# A minibinder against Escherichia coli PqiC

The binder covered a patch of strands and loops, with a short stretch of helix, on the intermembrane transport lipoprotein PqiC from Escherichia coli. Tyrosines and a methionine offered places for hydrophobic packing, while aspartates and exposed backbone groups offered polar partners. All structures and binding effects described here were predicted by computation, and none was measured.

Target sequence: CSSGEINKNYYQLPVVQSGTQSTASQGNRLLWVEQVTVPDYLAGNGVVYQTSDVKYVIANNNLWASPLDQQLRNTLVANLSTQLPGWVVASQPLGSAQDTLNVTVTEFNGRYDGKVIVSGEWLLNHQGQLIKRPFRLEGVQTQDGYDEMVKVLAGVWSQEAASIAQEIKRLP

Starting binder, 67 residues: SREAARRRFREVFPPSSASEIERLLERRGVFFPEELLEELGLRSPEEGRRLLREYAREVRERERRRQ

Co-folded model of the target and the binder:
């Protein structure tokens, strides 16, 4: 038995694409997704599963393929780009007229009861106007396992991206 | 041991009702990561689901006694 060869799984959040790709790659509406931050218990490599109100399991053999905060930022940029035609959305600064978005994630995990939880708050600076919204969204696993957990988490994160996009679309 | 596994099981699945547990079993959303299986002394998620069914019966029994 090869004890040094651990069977590990590495997960990347899929980008959930719904609808038509935007053809408005040019425009005067600029959004810089500056930072997505996660708490320490999510900053490690292991996928997180909650076993009680105060207890978590951090997986030893089911890992994020890259740091979760980077994956969340990249997928958020991709999702917002699809949902905000006429905007240029990027993870780098775009110019002096840009809006900025910062997201603080507080929960991004599975649960003992088959739910996944995505929570946090986002802060948008729109031309000096600050808009701050908390979020707490749930998804439901229909199968056991980390594969399904990651898929459902990605879907719920996409729902949050859609919510942010709706708020941004309503700006003057 | 079995008694220790049952104690840990109740910690993980602190349900409010037997119906809630049964609904989880039907949806197949009850999650048994390998770390939890090892901690409970279980070999598979199927063993975990069997234990959860037994627990649901215990909770139903408790609910009836409160009547």
């Amino acid at each position: 038995c090869s004890s040094g060869e651990i069977n590990k799984n590495y997960y990347q959040l899929p980008v959930v694409q719904s609808g038509t790709q935007s053809t408005a790659s040019q425009g005067n509406r600029l959004l810089w997704v500056e930072q997505v931050t996660v708490p320490d218990y999510l900053a490690g490599n292991g996928v997180v599963y909650q076993t009680s109100d105060v207890k978590y399991v951090i997986a030893n053999n089911n890992l994020w393929a890259s740091p979760l905060d980077q994956q969340l930022r990249n997928t958020l940029v991709a999702n917002l780009s699809t949902q905000l035609p006429g905007w240029v959305v990027a993870s780098q600064p775009l110019g002096s007229a840009q809006d900025t978005l910062n997201v603080t994630v507080t929960e991004f995990n599975g649960r003992y009861d088959g739910k996944v939880i995505v929570s946090g708050e986002w802060l948008l600076n729109h031309q000096g106007q600050l808009i701050k919204r908390p979020f707490r969204l749930e998804g439901v696993q229909t199968q056991d396992g980390y594969d399904e957990m990651v898929k459902v988490l990605a879907g719920v994160w996409s729902q949050e991206a859609a919510s942010i996009a709706q708020e941004i679309k309503r700006l003057p | 041991s079995r008694e220790a596994a049952r104690r840990r099981f109740r910690e993980v699945f602190p349900p409010s009702s037997a119906s809630e547990i049964e609904r989880l079993l039907e949806r197949r959303g009850v999650f048994f990561p390998e770390e939890l299986l090892e901690e409970l002394g279980l070999r598979s998620p199927e063993e975990g689901r069997r234990l959860l069914r037994e627990y649901a019966r215990e909770v139903r029994e408790r609910e009836r006694r409160r009547q």

At the start, a binder loop laid Phe31 against the target's Tyr49, Asp144, Gly145, Tyr146 and Met149, which I will call the pocket. The binder's first helix reached PqiC Tyr112, its second Asp113, its third the stretch from Val57 to Asn61, and its fourth Asp144. Each round mutated the incumbent, the best design so far, and was judged against it. Residues below are the binder's unless assigned to the target.

## The central loop and the first helix

In round 1, Arg28Tyr was computed to be strongly unfavorable. Arg28, in the central loop, had only grazed the target's Thr142, Gln143 and Asp144, yet with tyrosine there the binder could not be placed reliably. Such light contacts did not explain so large an effect.

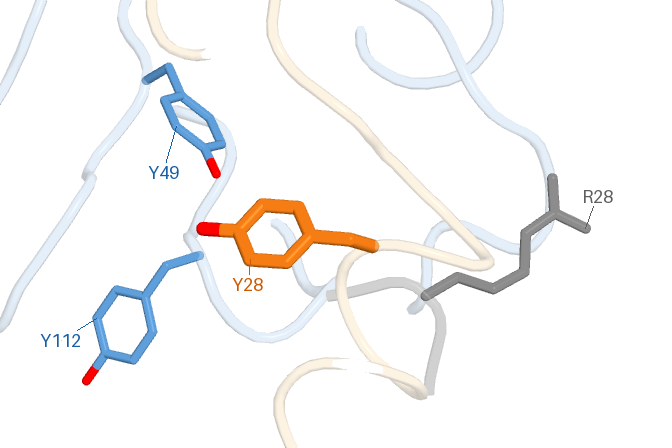
Arg28Tyr near PqiC Tyr49 and Tyr112, with the old binder laid onto the new pose, the old side chain gray, the new one orange and target residues blue. Only one of the repeated predictions is pictured each time, with dashes for its possible hydrogen bonds; the text follows the consensus of the predictions, so the two can differ.

Round 2 combined Val12Ser + Phe13Val + Pro33Ile and was computed to be strongly unfavorable. In the first helix, Val12 had brushed PqiC Thr51 and Tyr112, and Phe13 had rested on that tyrosine. Pro33, in the loop, had lain against the target's Tyr49 and Tyr146. No dependable pose remained. Disturbed packing on these rings was a plausible cause, though no single mutation could be blamed.

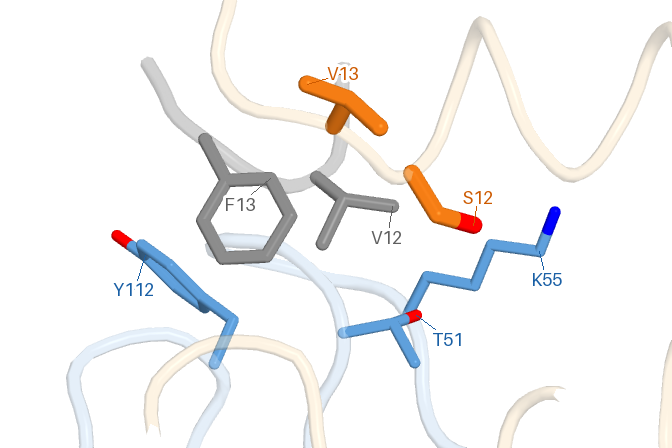
Val12Ser and Phe13Val beside PqiC Thr51, Lys55 and Tyr112.

Ser16Tyr + Gly29Ser + Val30Phe + Phe31Ile, in round 3, was computed to be favorable and became the incumbent. Where Val30 had been peripheral, Phe30 took over the pocket and the backbone hydrogen bond to PqiC Tyr49, and also reached the target's Gln141. Ile31 kept only glancing contact. Tyr16 met PqiC Tyr112 as Phe13 left it, Ser29 gave up glycine's backbone bond to PqiC Gly114, and Arg8 engaged PqiC Thr51. The phenyl ring may have fitted better from its new position, but the credit belonged to the whole set.

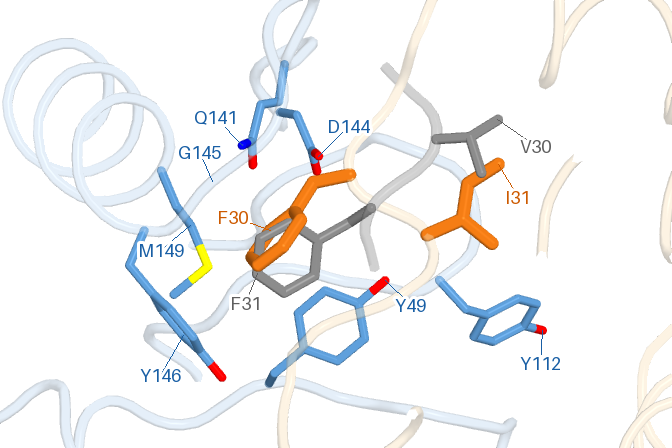
Val30Phe and Phe31Ile among PqiC Tyr49, Gln141, Asp144, Tyr146 and Met149.

Round 4 introduced Arg8Tyr, which was computed to be favorable and was carried forward. Like the arginine, this first-helix tyrosine lay against PqiC Thr51 and hydrogen-bonded to its backbone. Elsewhere, Arg28 gained a backbone-to-backbone bond with the target's Asp144. A stiffer side chain may have made the same contacts at a lower cost in flexibility.

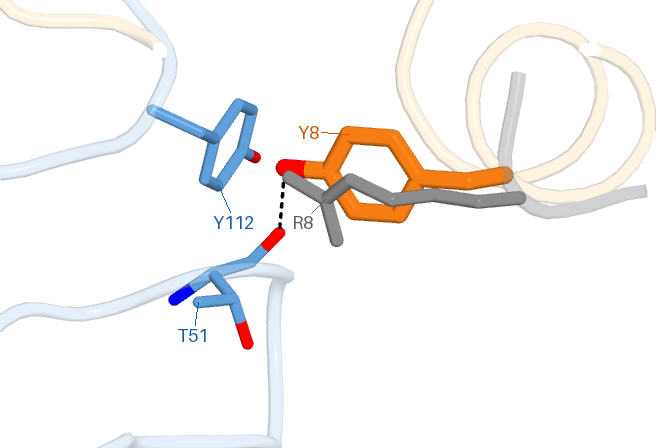
Arg8Tyr next to PqiC Thr51 and Tyr112.

## The pocket and the flanking helices

For Tyr16Ile + Phe30Asp in round 5, the computed effect was strongly unfavorable. Tyr16 had covered PqiC Tyr112 and Asp113 while Phe30 filled the pocket, and without these rings no convincing complex emerged. Aspartate would bring a negative charge close to the target's Asp144 and leave hydrophobic surface uncovered. That was a likely problem, although it could not be separated from the loss of Tyr16.

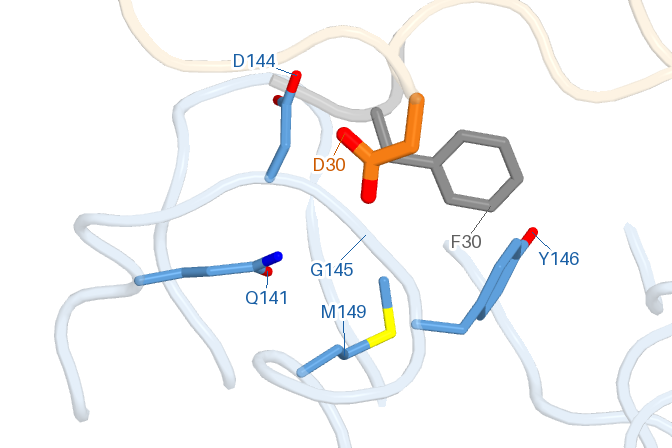
Phe30Asp near PqiC Gln141, Asp144, Tyr146 and Met149, with the old binder laid onto the new pose.

Arg66Ala, in round 6, was computed to be neutral and was not kept. At this far end of the fourth helix, neither side chain made lasting contact with the target. Arg27 picked up packing against PqiC Thr142 without evident benefit.

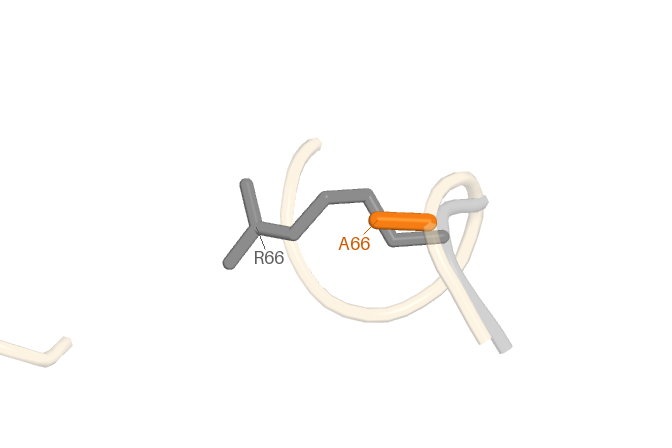
Arg66Ala, with no target residue close enough to draw.

In round 7, Leu24Ile was computed to make little difference, so the incumbent stood. Both isomers rested on PqiC Asp113 from the second helix, as might be expected of side chains with the same size and hydrophobic character. Ser29 settled against the target's Gly114, while Arg28 lost its backbone bond to PqiC Asp144.

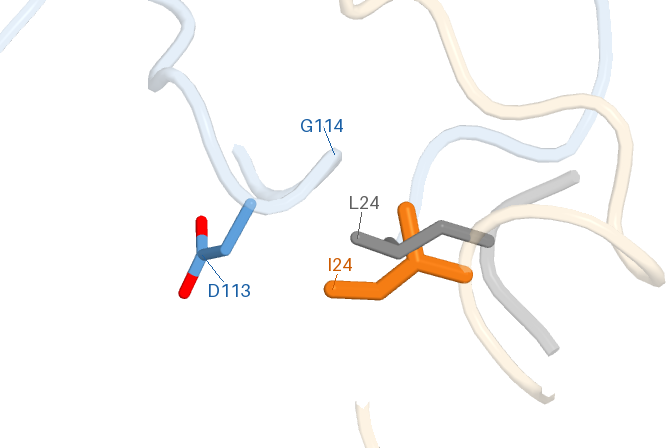
Leu24Ile beside PqiC Asp113 and Gly114.

Round 8 tested Phe30Tyr, computed to be strongly unfavorable. The backbone hydrogen bond to PqiC Tyr49 survived, but the ring no longer packed against the target's Tyr49 or Tyr146. Farther away, Tyr8, Val12 and Tyr16 lost packing on PqiC Thr51, Ser52 and Asp113, respectively. Since only a hydroxyl had been added, the pocket probably lacked the room or the polar partner to accommodate it.

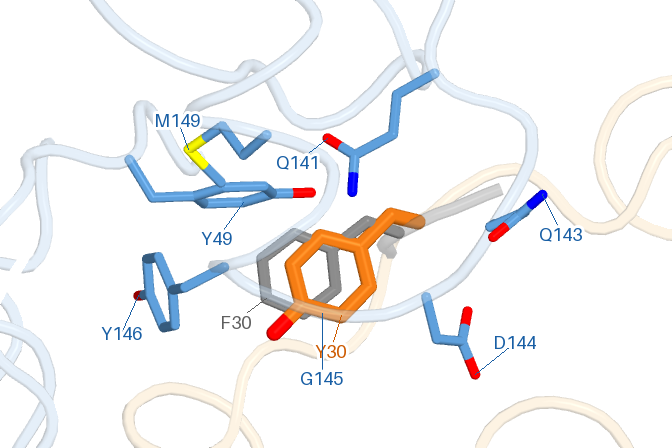
Phe30Tyr among PqiC Tyr49, Gln141, Asp144, Tyr146 and Met149.

The pair in round 9, Phe30Trp + Pro45His, was computed to be strongly unfavorable. Tryptophan retained the contacts of phenylalanine, and position 45 in the fourth helix only skimmed PqiC Asp144 either way. However, Arg28 and Ser29 lost their hydrogen bonds to the backbone of the target's Asp144 and Gln141, and Tyr16 left PqiC Asp113. New packing by Glu11 and Glu35 did not compensate. The larger ring may have displaced the surrounding loop, though His45 could also have contributed.

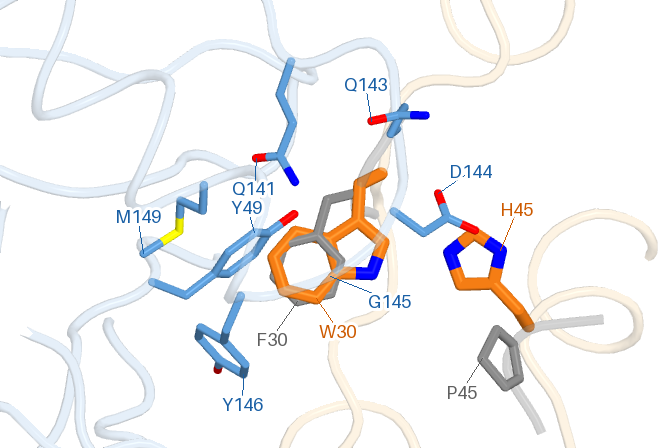
Phe30Trp and Pro45His with PqiC Tyr49, Gln141, Asp144, Tyr146 and Met149.

## The rim around PqiC Asp113 and the binder's framework

Round 10 brought Arg6Met + Pro15Arg + Leu24Ile, a set computed to be favorable that became the incumbent. Positions 6 and 15 had no stable target contact before or after, and Ile24 stayed on PqiC Asp113. Around them, Phe13 returned to the target's Tyr112, Arg27 bonded to the backbone of its Asp113, and Ser29 packed against its Gly114. Tyr16 lost contact with PqiC Asp113, and Arg28 lost its bond to PqiC Asp144. Because Leu24Ile alone had been neutral, the gain presumably needed one or both of the other mutations, acting indirectly.

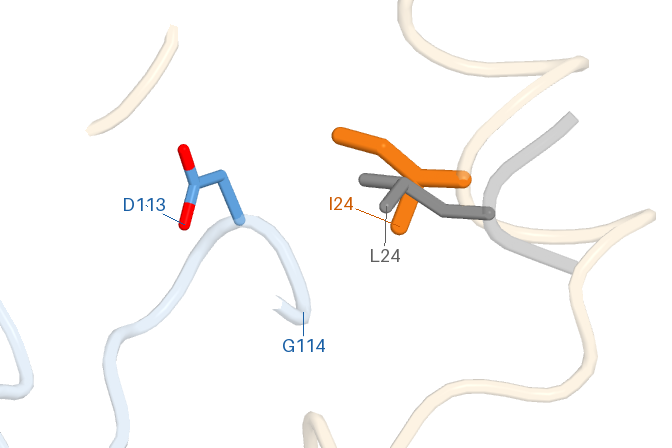
Leu24Ile next to PqiC Asp113 and Gly114.

Gly48Ala was computed to be unfavorable in round 11. Neither residue at this fourth-helix position engaged the target steadily, and Tyr16, Arg27 and Ile31 actually gained packing on it. The contacts therefore did not account for the result, though the added methyl might have crowded the binder's own fold.

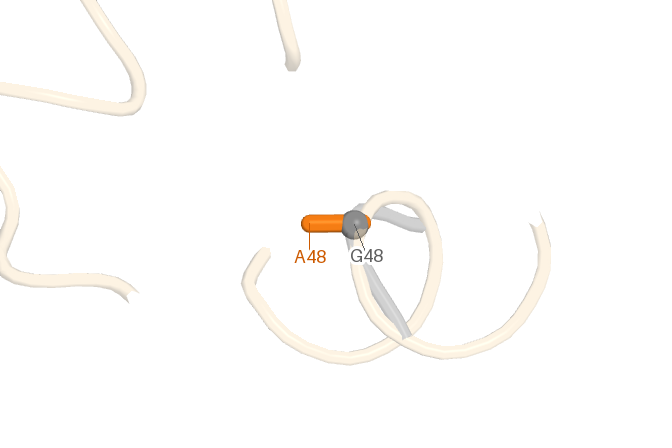
Gly48Ala, with no target residue near enough to show.

In round 12, Ser19Ala + Ser29Gly + Phe30Val was computed to be strongly unfavorable. Position 19 stayed clear of the target. Gly29 still bonded to the backbone of PqiC Gln141 but lacked serine's packing on PqiC Gly114. Val30 no longer filled the pocket, and Ile31 moved in to pack on the target's Tyr49 and bond through its backbone to PqiC Tyr49 and Asp144. Glu35 also lost its hydrogen bond to PqiC Tyr146. The loop seemed to have slipped toward its starting register, now without a phenyl ring to offer.

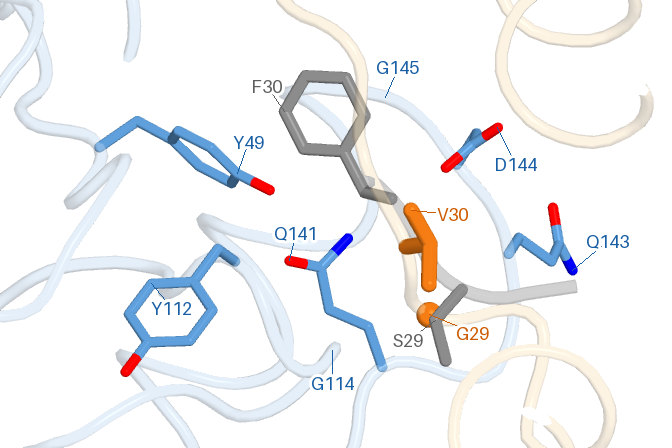
Phe30Val and Ser29Gly near PqiC Tyr49, Tyr112, Gly114, Gln141 and Asp144.

Ile24Tyr + Arg27His + Phe32Tyr gave a strongly unfavorable computed result in round 13. Tyr24 still lay on PqiC Asp113. Arg27 had bonded to that residue's backbone and packed against the target's Val140, whereas the shorter histidine merely brushed PqiC Thr142. The binder shifted, with position 32 going from a light touch on PqiC Tyr49 to a backbone bond with PqiC Asp144, which also gained a salt bridge from Arg28. Val12, Phe13 and Ser29 all lost packing, suggesting that the new polar contacts were a poor trade for the original seating.

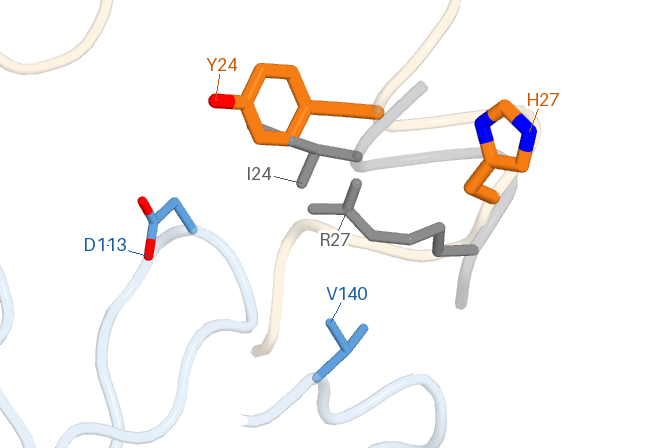
Arg27His and Ile24Tyr beside PqiC Asp113 and Val140.

Round 14 paired Pro14Gly + Ser19Ala, which was computed to be favorable, and both mutations were kept. Neither position held a steady target contact, and the interface contacts were unchanged, so they offered no explanation. Glycine may have relaxed the loop after the first helix, and alanine may have steadied the second helix.

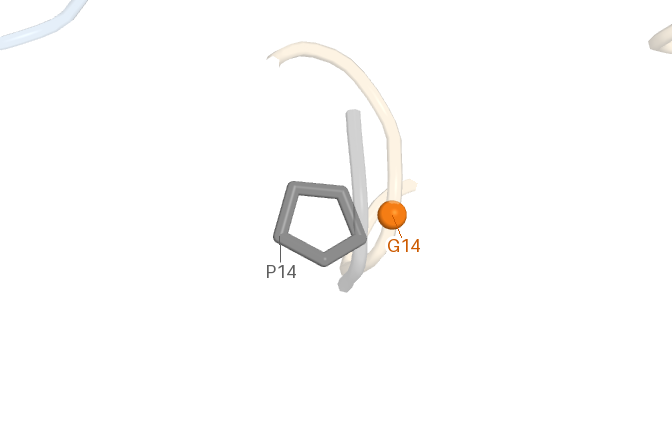
Pro14Gly, with no target residue within drawing range.

## The target's tyrosines and the third helix

In round 15, Phe13Trp + Glu34His was computed to be unfavorable. Trp13 kept the packing on PqiC Tyr112, and Arg15 and Tyr16 gained contacts with that same residue. In the third helix, His34 exchanged glutamate's hydrogen bond to PqiC Asn61 for packing on the target's Cys1. Arg15 formed a salt bridge with PqiC Asp53, but Arg49 lost its bridge to PqiC Asp144 and Arg27 its bond to PqiC Asp113. These polar losses may have outweighed the gains.

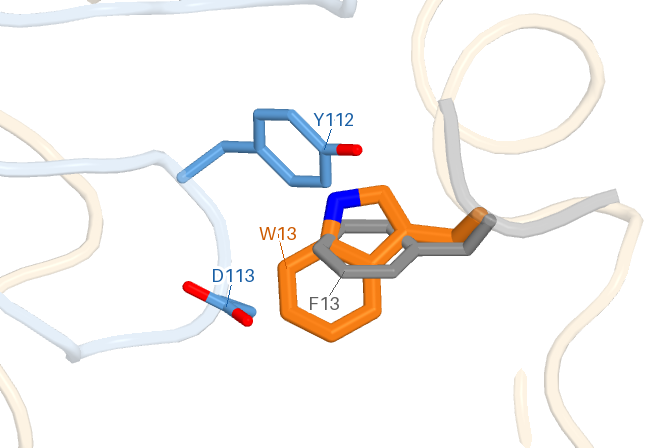
Phe13Trp beside PqiC Tyr112 and Asp113.

Arg27Met + Pro33Phe + Glu35Trp + Leu36Gln, in round 16, was computed to be strongly unfavorable. Leu36 had hardly reached the target, but Arg27 had held PqiC Asp113 and Val140, and Pro33 had fitted against the pocket's tyrosines. Glu35 had lain across the target's Val57 and Ala59, bonding to its Tyr146 and the backbone of its Asn60. The mutant had no trustworthy pose, perhaps because bulky rings intruded where close packing and hydrogen bonds had been.

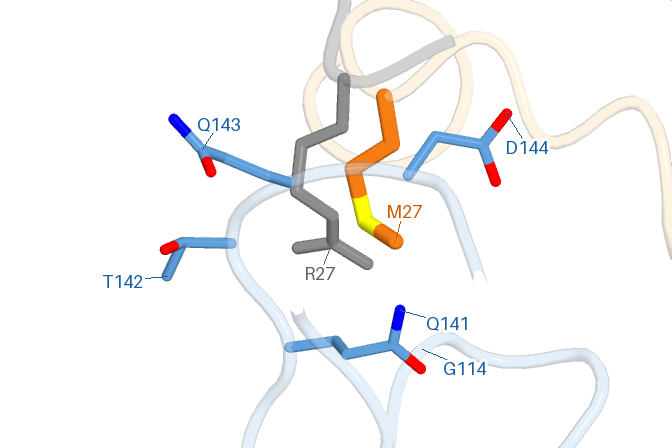
Arg27Met near PqiC Gly114, Gln141, Thr142 and Asp144, with the old binder laid onto the new pose.

For Phe30Pro in round 17, the computed effect was strongly unfavorable. Proline kept the backbone bond to PqiC Tyr49 but lost packing on the target's Tyr49, Tyr146 and Met149. Arg28, Ser29 and Ile31 gained hydrogen bonds, while Glu35 lost its bond to PqiC Tyr146. Extra bonding along the loop apparently could not make up for an underfilled pocket.

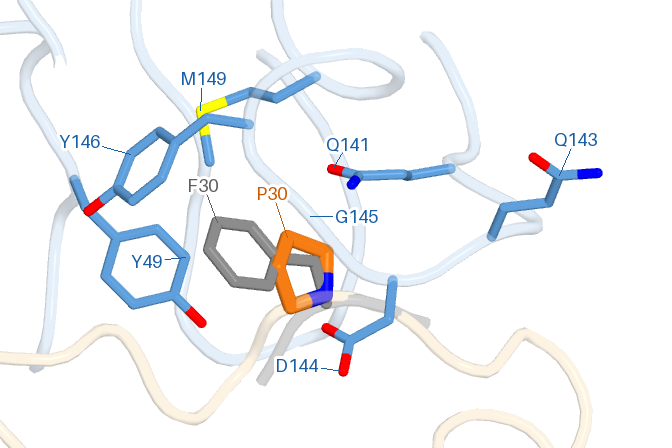
Phe30Pro among PqiC Tyr49, Gln141, Asp144, Tyr146 and Met149.

## The whole interface

The best design was the incumbent from round 14, computed to be far more favorable than the start, with a confidently predicted interface. It carried Arg6Met + Arg8Tyr + Pro14Gly + Pro15Arg + Ser16Tyr + Ser19Ala + Leu24Ile + Gly29Ser + Val30Phe + Phe31Ile.

Final binder: SREAAMRYFREVFGRYSAAEIERILERRSFIFPEELLEELGLRSPEEGRRLLREYAREVRERERRRQ

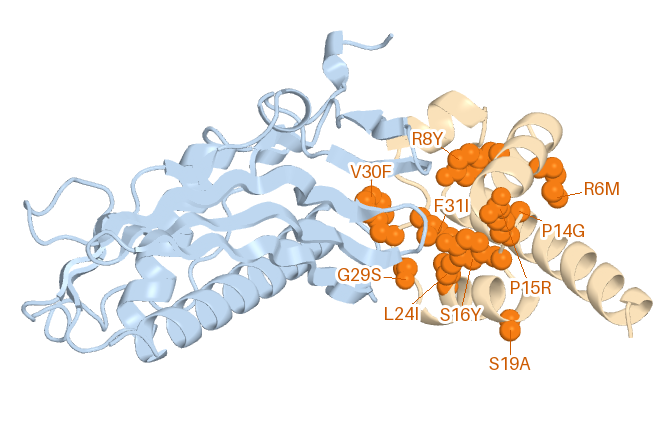
The final complex, with PqiC pale blue, the binder pale orange and side chains that differ from the start as orange spheres.

Above all, the predictions favored phenylalanine at binder position 30, with its ring against PqiC Tyr49, Tyr146 and Met149 and its backbone bonded to the first of these. Along the rim, they favored Tyr8 at the target's Thr51, hydrophobic Val12 and Phe13 on its Tyr112, and leucine or isoleucine at position 24 on its Asp113, with Arg27 and Ser29 bonding to exposed target backbone. The preferred design also kept compact Pro33 by the pocket, Glu34 and Glu35 as hydrogen-bond partners, and salt bridges from Glu39 to PqiC Lys55 and from Arg49 to PqiC Asp144, although most of these supporting residues were never tested singly.

The predictions argued against tyrosine or proline at position 30, tyrosine at 28 and alanine at 48. They also disfavored combinations that put aspartate, valine or tryptophan at 30, or that replaced Phe13, Arg27 or Pro33. With the pocket filled, they favored leaving that anchor intact and adjusting the first helix and the stretch leading into the second.